Client: The target is a rhodanese-like domain-containing protein from Gammaproteobacteria: MLKSVSDLVAEARAHLRCVDAATALAEIKDNGGTIIDVRELVEVHNLAAPRSLHIPRGILEMKLPEVVSDADHPLYVHCATGGRATLAAQQLQKLGYTQVAVVTCPVARVKEEQELFGD

The starting nanobody is: EVQLVESGGGLVQAGGSLRLFCAASGFTISNDQMAWLRQAPGKRREWVALINPLGYPLYADSVKDRFTISRDNAKNTVSLQMNSLKPEDTAIYFCARFGPETEVLWGQGTQVTVSS

Co-folded model of the target and the binder:
Amino acid sequence: MLKSVSDLVAEARAHLRCVDAATALAEIKDNGGTIIDVRELVEVHNLAAPRSLHIPRGILEMKLPEVVSDADHPLYVHCATGGRATLAAQQLQKLGYTQVAVVTCPVARVKEEQELFGD
Amino acid sequence: EVQLVESGGGLVQAGGSLRLFCAASGFTISNDQMAWLRQAPGKRREWVALINPLGYPLYADSVKDRFTISRDNAKNTVSLQMNSLKPEDTAIYFCARFGPETEVLWGQGTQVTVSS
Repeated sequence: MLKSVSDLVAEARAHLRCVDAATALAEIKDNGGTIIDVRELVEVHNLAAPRSLHIPRGILEMKLPEVVSDADHPLYVHCATGGRATLAAQQLQKLGYTQVAVVTCPVARVKEEQELFGD
Repeated sequence: EVQLVESGGGLVQAGGSLRLFCAASGFTISNDQMAWLRQAPGKRREWVALINPLGYPLYADSVKDRFTISRDNAKNTVSLQMNSLKPEDTAIYFCARFGPETEVLWGQGTQVTVSS
């Protein structure tokens, strides 16, 4: 019997820090971290998260080290609703990043907070 | 051949401005996220600015409100306007193609030196 996706995500989150978008942005202002959108390109074209670095989940582990080589650099990962971001964050921890958080808000909320946080 | 070529670097006094250019050849940048990174002597390469295919920019906190990234898909170029320059901005600046494929394409870099 296949495990449910919600159970898989819940298991991953037990070992991950989860924050809302407002908290993530406030922390980034202080620590200089990077917020990452792991959605597919067509989703980003339909609703952009304007202050997020876009790396589709399927290539995240190959691309991110080219841009963020410091293992201690704070990372905040979001997707549309948090599920893909949770699984992505789990893989980033395995890759060696020491400060990875999941942004669990829907992407529309992330966009709203990014626009409000603008300065 | 597929390449990125940076230009516009040089020596400038603190408080001054420079505009960097990145010309892409062998491919079109229309669907790619493009970026500027920099590396100061003895330091790790750090991200400076990115711009997605829709034109939305993202900046590192250290350069926010001073630097502006822009793209011109018709001319196949990316630029970085750098204002209010500080000695800490001294670095080699690299243009990068940050597309949906596996490898990041890098330019050769252009030196920016900011004197106090």

Consultant: Every structure and binding change here is a computational prediction, not an experimental observation.

Client: Numbering sequentially along each chain, what happens with p.Phe98Asn and p.Gly99Trp in the binder's CDR3?

Consultant: The starting design has no reliable placement on the target, so neither original residue has known partners. The pair scores below the start and is also unplaced. Contacts cannot explain the result, and the start remains the running best.

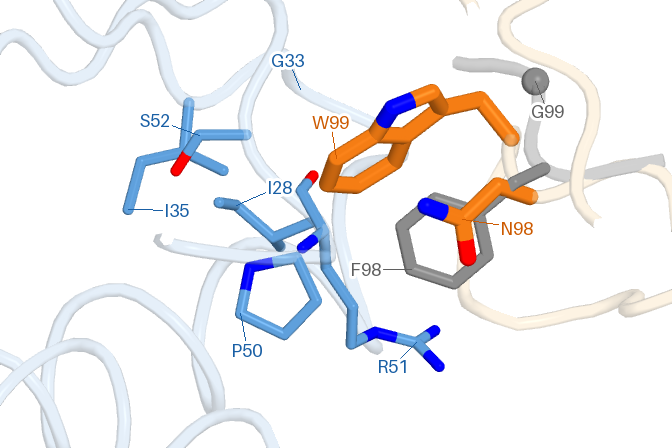
Mutations p.Phe98Asn and p.Gly99Trp near target Pro50, Arg51 and Ser52, with the old binder overlaid on the new pose (old side chains gray, new orange, target blue). The close-ups each come from a single predicted structure, whose polar contacts are dashed; some don't hold up in repeat predictions, and the text doesn't count them.

Client: What about p.Leu58Lys in CDR2 with p.Pro100Tyr in CDR3?

Consultant: Neither Leu58 nor Pro100 has an assignable contact. Predicted affinity decreases, and the pose stays uncertain. Adding a charge and freeing a backbone that proline restrained could each matter, but their effects cannot be separated.

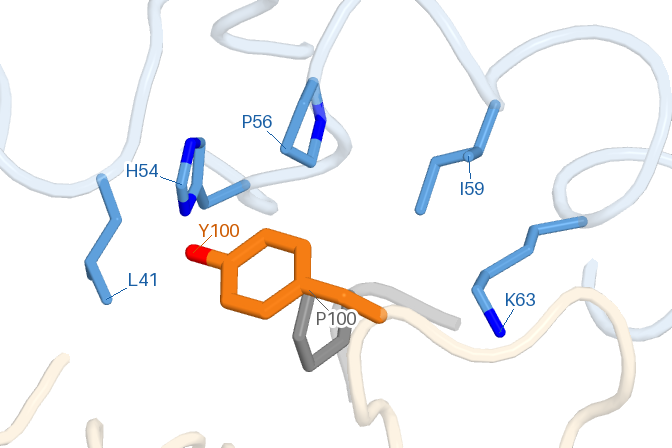
Mutation p.Pro100Tyr with target Leu41, Pro56 and Lys63.

Client: Suppose p.Leu50Ala in CDR2 accompanies p.Phe98Tyr.

Consultant: Both original residues are hydrophobic, with partners unknown. This variant scores below the running best. It trims one side chain and adds a hydroxyl to the other, but no trustworthy pose shows which matters.

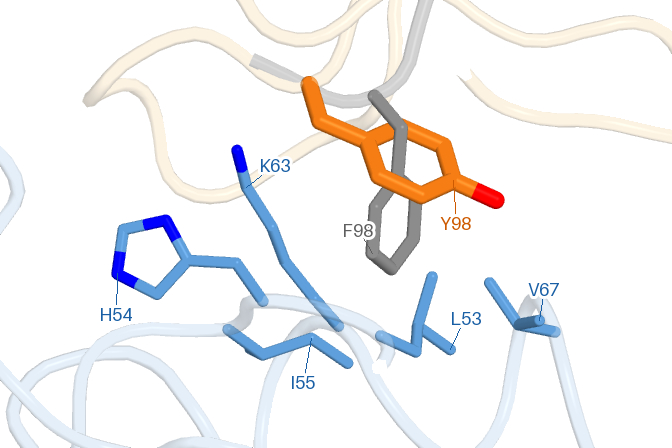
Mutation p.Phe98Tyr with target Leu53, Ile55, Lys63 and Val67.

Client: And p.Leu50Ala with CDR3's p.Glu101Leu instead?

Consultant: Glu101, like Leu50, has no established contact. Predicted affinity falls again, with the binder still unplaced. Alanine at binder position 50 has now appeared in two losing pairs, which makes it suspect without isolating it.

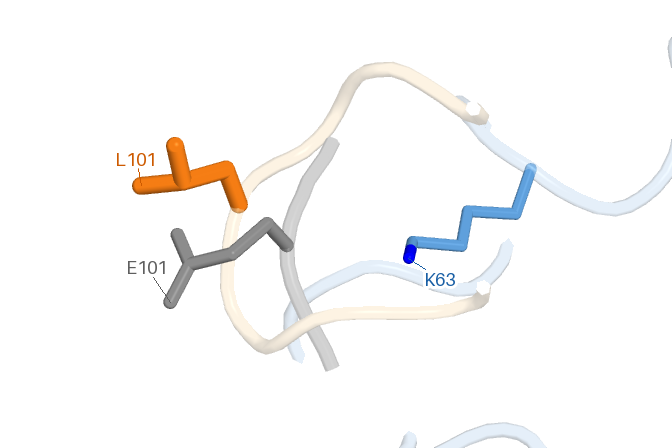
Mutation p.Glu101Leu beside target Lys63.

Client: How do p.Asn52Ile in CDR2 and p.Phe98Arg fare?

Consultant: What Asn52 and Phe98 touch is unresolved. The combination scores below the start and yields no dependable interface. Isoleucine gives up side-chain hydrogen bonding, while arginine replaces an aromatic ring with a charge; either might be costly.

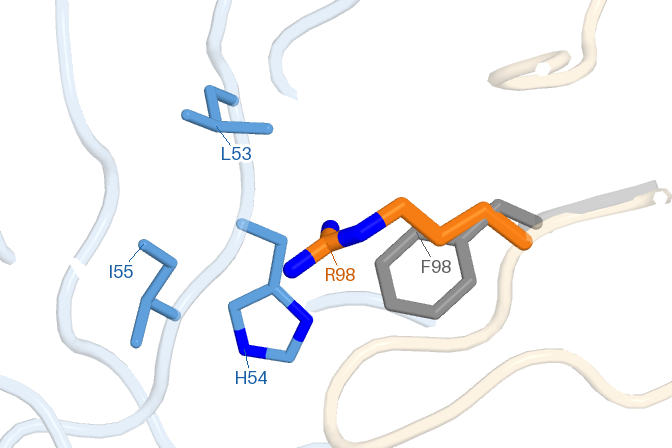
Mutation p.Phe98Arg near target Leu53, His54 and Ile55, with the old binder overlaid on the new pose.

Client: Take p.Leu54Lys in CDR2 and p.Glu103Pro in CDR3.

Consultant: I cannot assign partners to Leu54 or Glu103. The mutations lower predicted affinity. Together they make the binder more positive and restrict CDR3's backbone, but the placement is too uncertain to connect either to the loss.

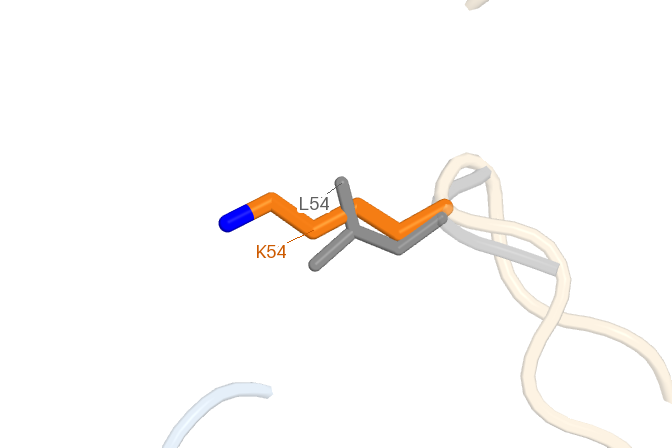
Mutation p.Leu54Lys, with the old binder overlaid on the new pose and no target residue near enough to draw.

Client: What if both mutations are in CDR2, p.Tyr56Val and p.Leu58Glu?

Consultant: Tyr56 and Leu58 have no defined contacts, and replacing them scores below the running best. The loop loses an aromatic ring and gains a negative charge, with no settled pose to explain the decline.

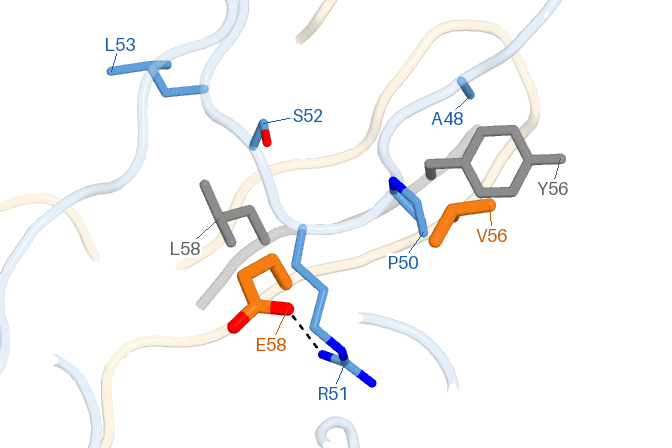
Mutations p.Tyr56Val and p.Leu58Glu with target Pro50, Arg51 and Leu53.

Client: What does p.Glu101Pro do alone?

Consultant: Glu101's surroundings are unknown. Predicted affinity decreases, and this time a single mutation is responsible. The pose remains doubtful, so I can only infer that losing the charge, the backbone NH or some flexibility is unfavorable.

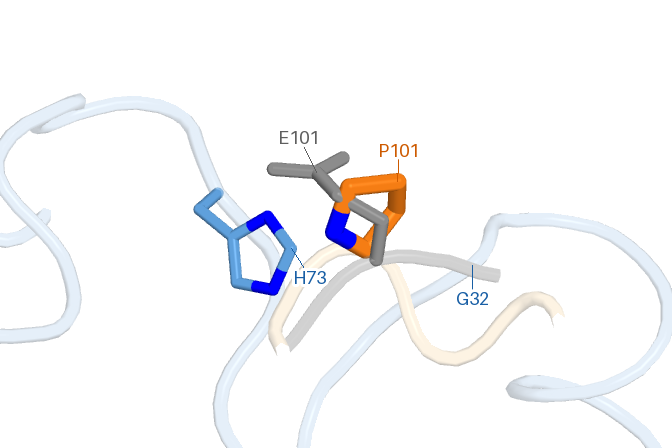
Mutation p.Glu101Pro near target Gly32 and His73, with the old binder overlaid on the new pose.

Client: How about p.Leu50Val with p.Glu103Leu?

Consultant: Neither original side chain has an identified partner. The pair scores below the start, again without a credible placement. Every pair that shortens binder Leu50 has lost ground, though the accompanying mutations could be responsible.

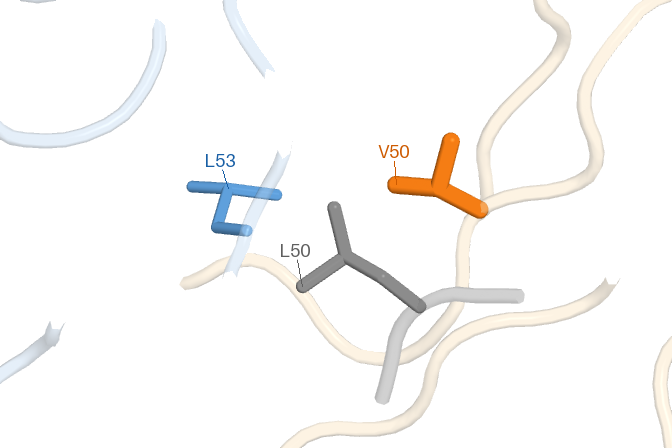
Mutation p.Leu50Val beside target Leu53.

Client: And p.Pro57Val in CDR2 together with p.Gly99Leu?

Consultant: Pro57 and Gly99 have no reliable contacts. Predicted affinity drops and the interface stays undefined. Proline and glycine both influence loop shape, so altered backbones are a possible cause. No mutation so far is carried forward.

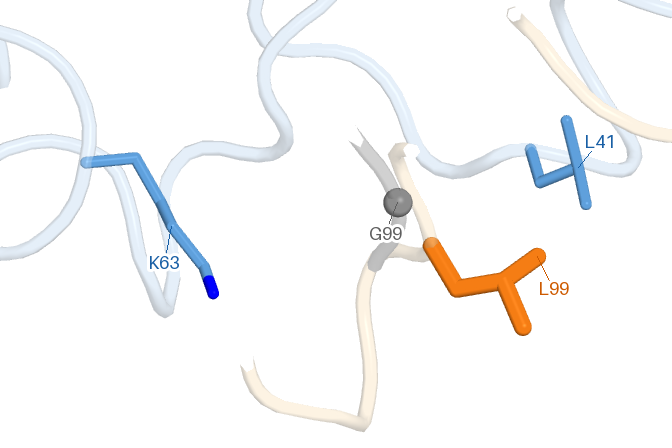
Mutation p.Gly99Leu with target Leu41 and Lys63.

Client: What comes of p.Asn52Thr and p.Leu58Ile in CDR2?

Consultant: Asn52 and Leu58 likewise begin without known partners. This pair scores above the start and becomes the running best, now with a credible pose. Binder Thr52 hydrogen-bonds to the backbone of target Pro50, while Ile58 only grazes target Arg51 and Leu53.

Threonine's short, hydroxyl-bearing side chain may suit a close approach to that target loop. Isoleucine, tried earlier at binder position 52, has a similar branch but no hydroxyl. Still, the gain belongs to the pair.

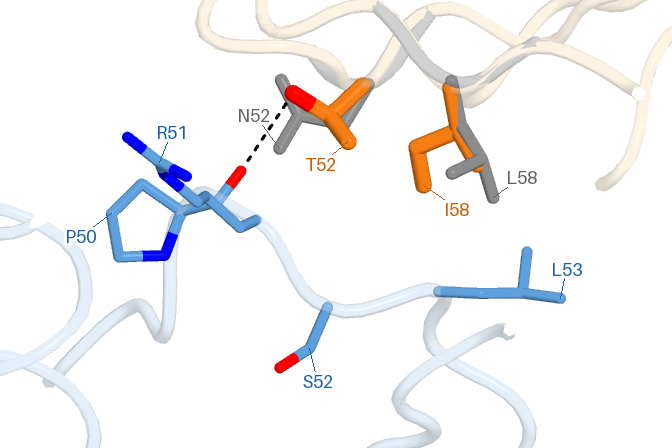
Mutations p.Asn52Thr and p.Leu58Ile with target Pro50, Arg51, Ser52 and Leu53, with the old binder overlaid on the new pose.

Client: Building on that, what about p.Leu54His and p.Tyr56Asn in CDR2?

Consultant: Binder Leu54 rests against target Pro50, and Tyr56 lies against both Pro50 and Arg51. Predicted affinity decreases and the pose becomes unreliable, so neither mutation is kept. Proline's ring and arginine's long side chain offer packing surfaces that the more polar replacements probably cover less well.

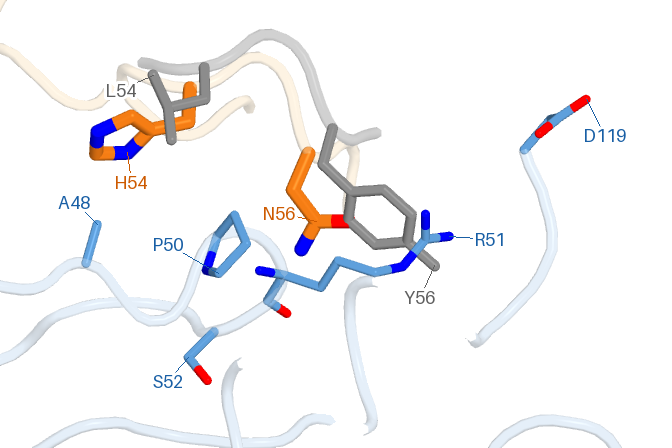
Mutations p.Leu54His and p.Tyr56Asn with target Pro50, Arg51 and Asp119.

Client: What happens with p.Leu50Ile and p.Thr52Ala?

Consultant: Binder Leu50 contacts target Leu53, and Thr52 makes the hydrogen bond to target Pro50. The variant scores far below the running best, has no dependable placement and is dropped. Alanine cannot make a side-chain hydrogen bond, and isoleucine branches closer to the backbone than leucine, which may spoil the fit. Either or both could explain the loss.

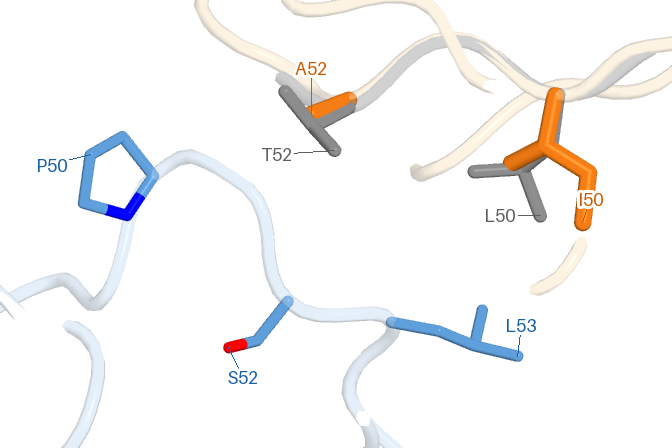
Mutations p.Leu50Ile and p.Thr52Ala with target Pro50, Ser52 and Leu53, with the variant overlaid on the earlier pose.

Client: And p.Gln33Val by itself, in CDR1?

Consultant: Binder Gln33 lies against target His54 and hydrogen-bonds to its backbone. Predicted affinity decreases sharply, and the pose is no longer trustworthy. Valine lacks both glutamine's reach and its amide, which suggests that this contact anchors the interface. Gln33 stays.

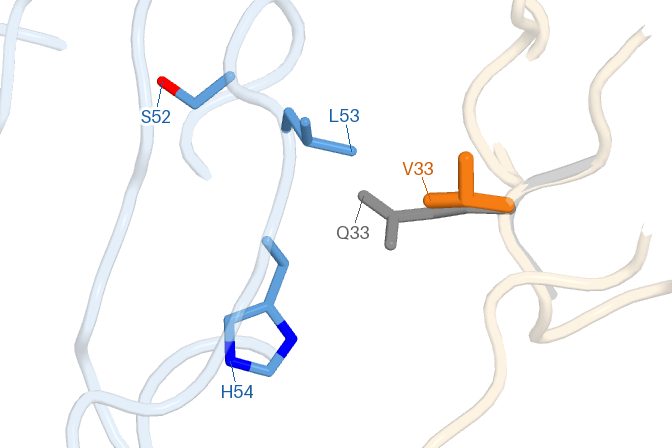
Mutation p.Gln33Val with target Ser52, Leu53 and His54, with the variant overlaid on the earlier pose.

Client: What does p.Val104Ile do in CDR3?

Consultant: Binder Val104 touches target Lys63. Predicted affinity increases, making this the running best. Ile104 keeps that contact and also reaches Glu66 in the same target helix, while binder Pro100 gains a contact with target Leu41. Although lysine and glutamate have charged tips, their stems are hydrocarbon, and isoleucine's extra carbon probably covers more of that surface.

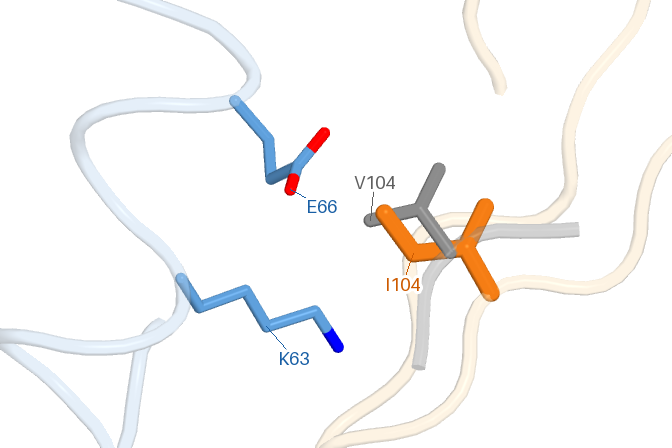
Mutation p.Val104Ile with target Lys63 and Glu66.

Client: How do p.Pro53Leu and p.Leu54Val in CDR2 compare?

Consultant: In the running best, binder Pro53 has no consistent target contact, and Leu54 now only brushes target Pro50. The pair scores above that design and is kept. Binder Leu53 meets target Val44 and His54, and Val54 sits against target Pro50.

Elsewhere, binder Thr52 gains packing with target Arg51, Tyr56 hydrogen-bonds to that arginine, and framework Arg44 reaches target Ser69. Binder Pro100 loses its contact with target Pro56. Leucine may fill unused hydrophobic space while the shorter valine lets the loop settle, but neither is tested alone.

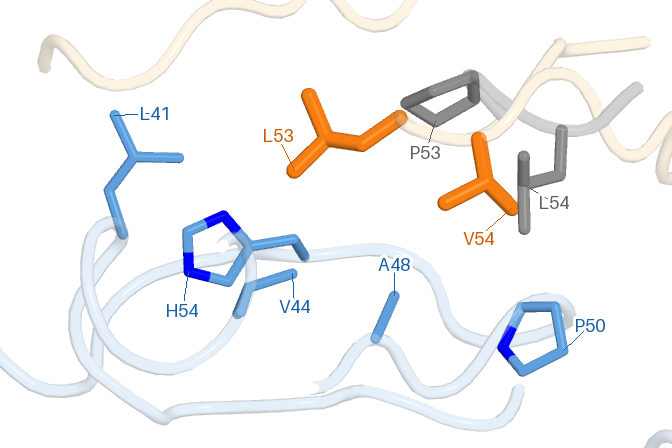
Mutations p.Pro53Leu and p.Leu54Val with target Val44, Pro50 and His54.

Client: Which design is best overall?

Consultant: The one carrying p.Asn52Thr, p.Pro53Leu, p.Leu54Val, p.Leu58Ile and p.Val104Ile. It scores far above the start, and its predicted interface is well defined: EVQLVESGGGLVQAGGSLRLFCAASGFTISNDQMAWLRQAPGKRREWVALITLVGYPIYADSVKDRFTISRDNAKNTVSLQMNSLKPEDTAIYFCARFGPETEILWGQGTQVTVSS

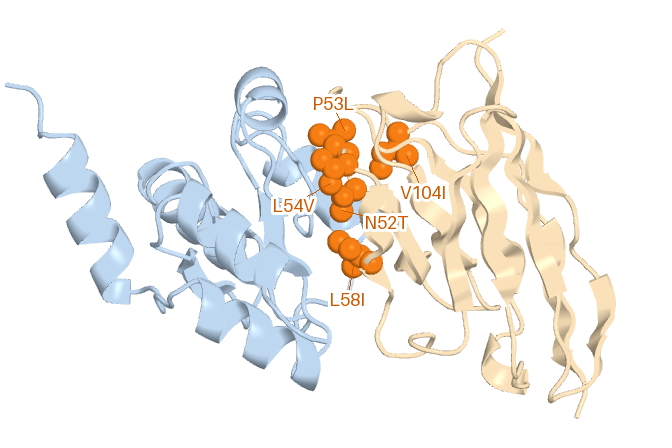
The final complex, with the target pale blue, the binder pale orange and side chains that differ from the start as orange spheres.

Client: What does this target want from a binder?

Consultant: Along the target loop from Pro50 to His54, the predictions favor backbone hydrogen bonds surrounded by hydrophobic packing. That means a long polar side chain at binder position 33, glutamine here, and a small hydroxyl-bearing one at 52. Aliphatic binder residues supply the packing: Leu50 against target Leu53, Leu53 against target Val44 and His54, and Val54 against target Pro50. Binder Tyr56 covers target Pro50 and Arg51 while hydrogen-bonding to Arg51 and Asp119.

At the helix carrying target Lys63, Glu66 and Val67, they favor isoleucine over valine at binder position 104. Binder Phe98 spans target Leu53, Ile55, Lys63 and Val67, and the backbones of binder Gly99 and Glu101 hydrogen-bond to Lys63. Binder Pro100 meets target Leu41, while framework Leu37 and Trp47, neither of them varied, cover target Val67.

The clearest mutations to avoid are p.Gln33Val and p.Glu101Pro, each of which lowers predicted affinity alone. On weaker evidence from paired mutations, the predictions also disfavor replacing binder Leu50, Tyr56, Phe98 or Gly99, removing the hydroxyl at 52, and putting polar or charged side chains at 54 or 58.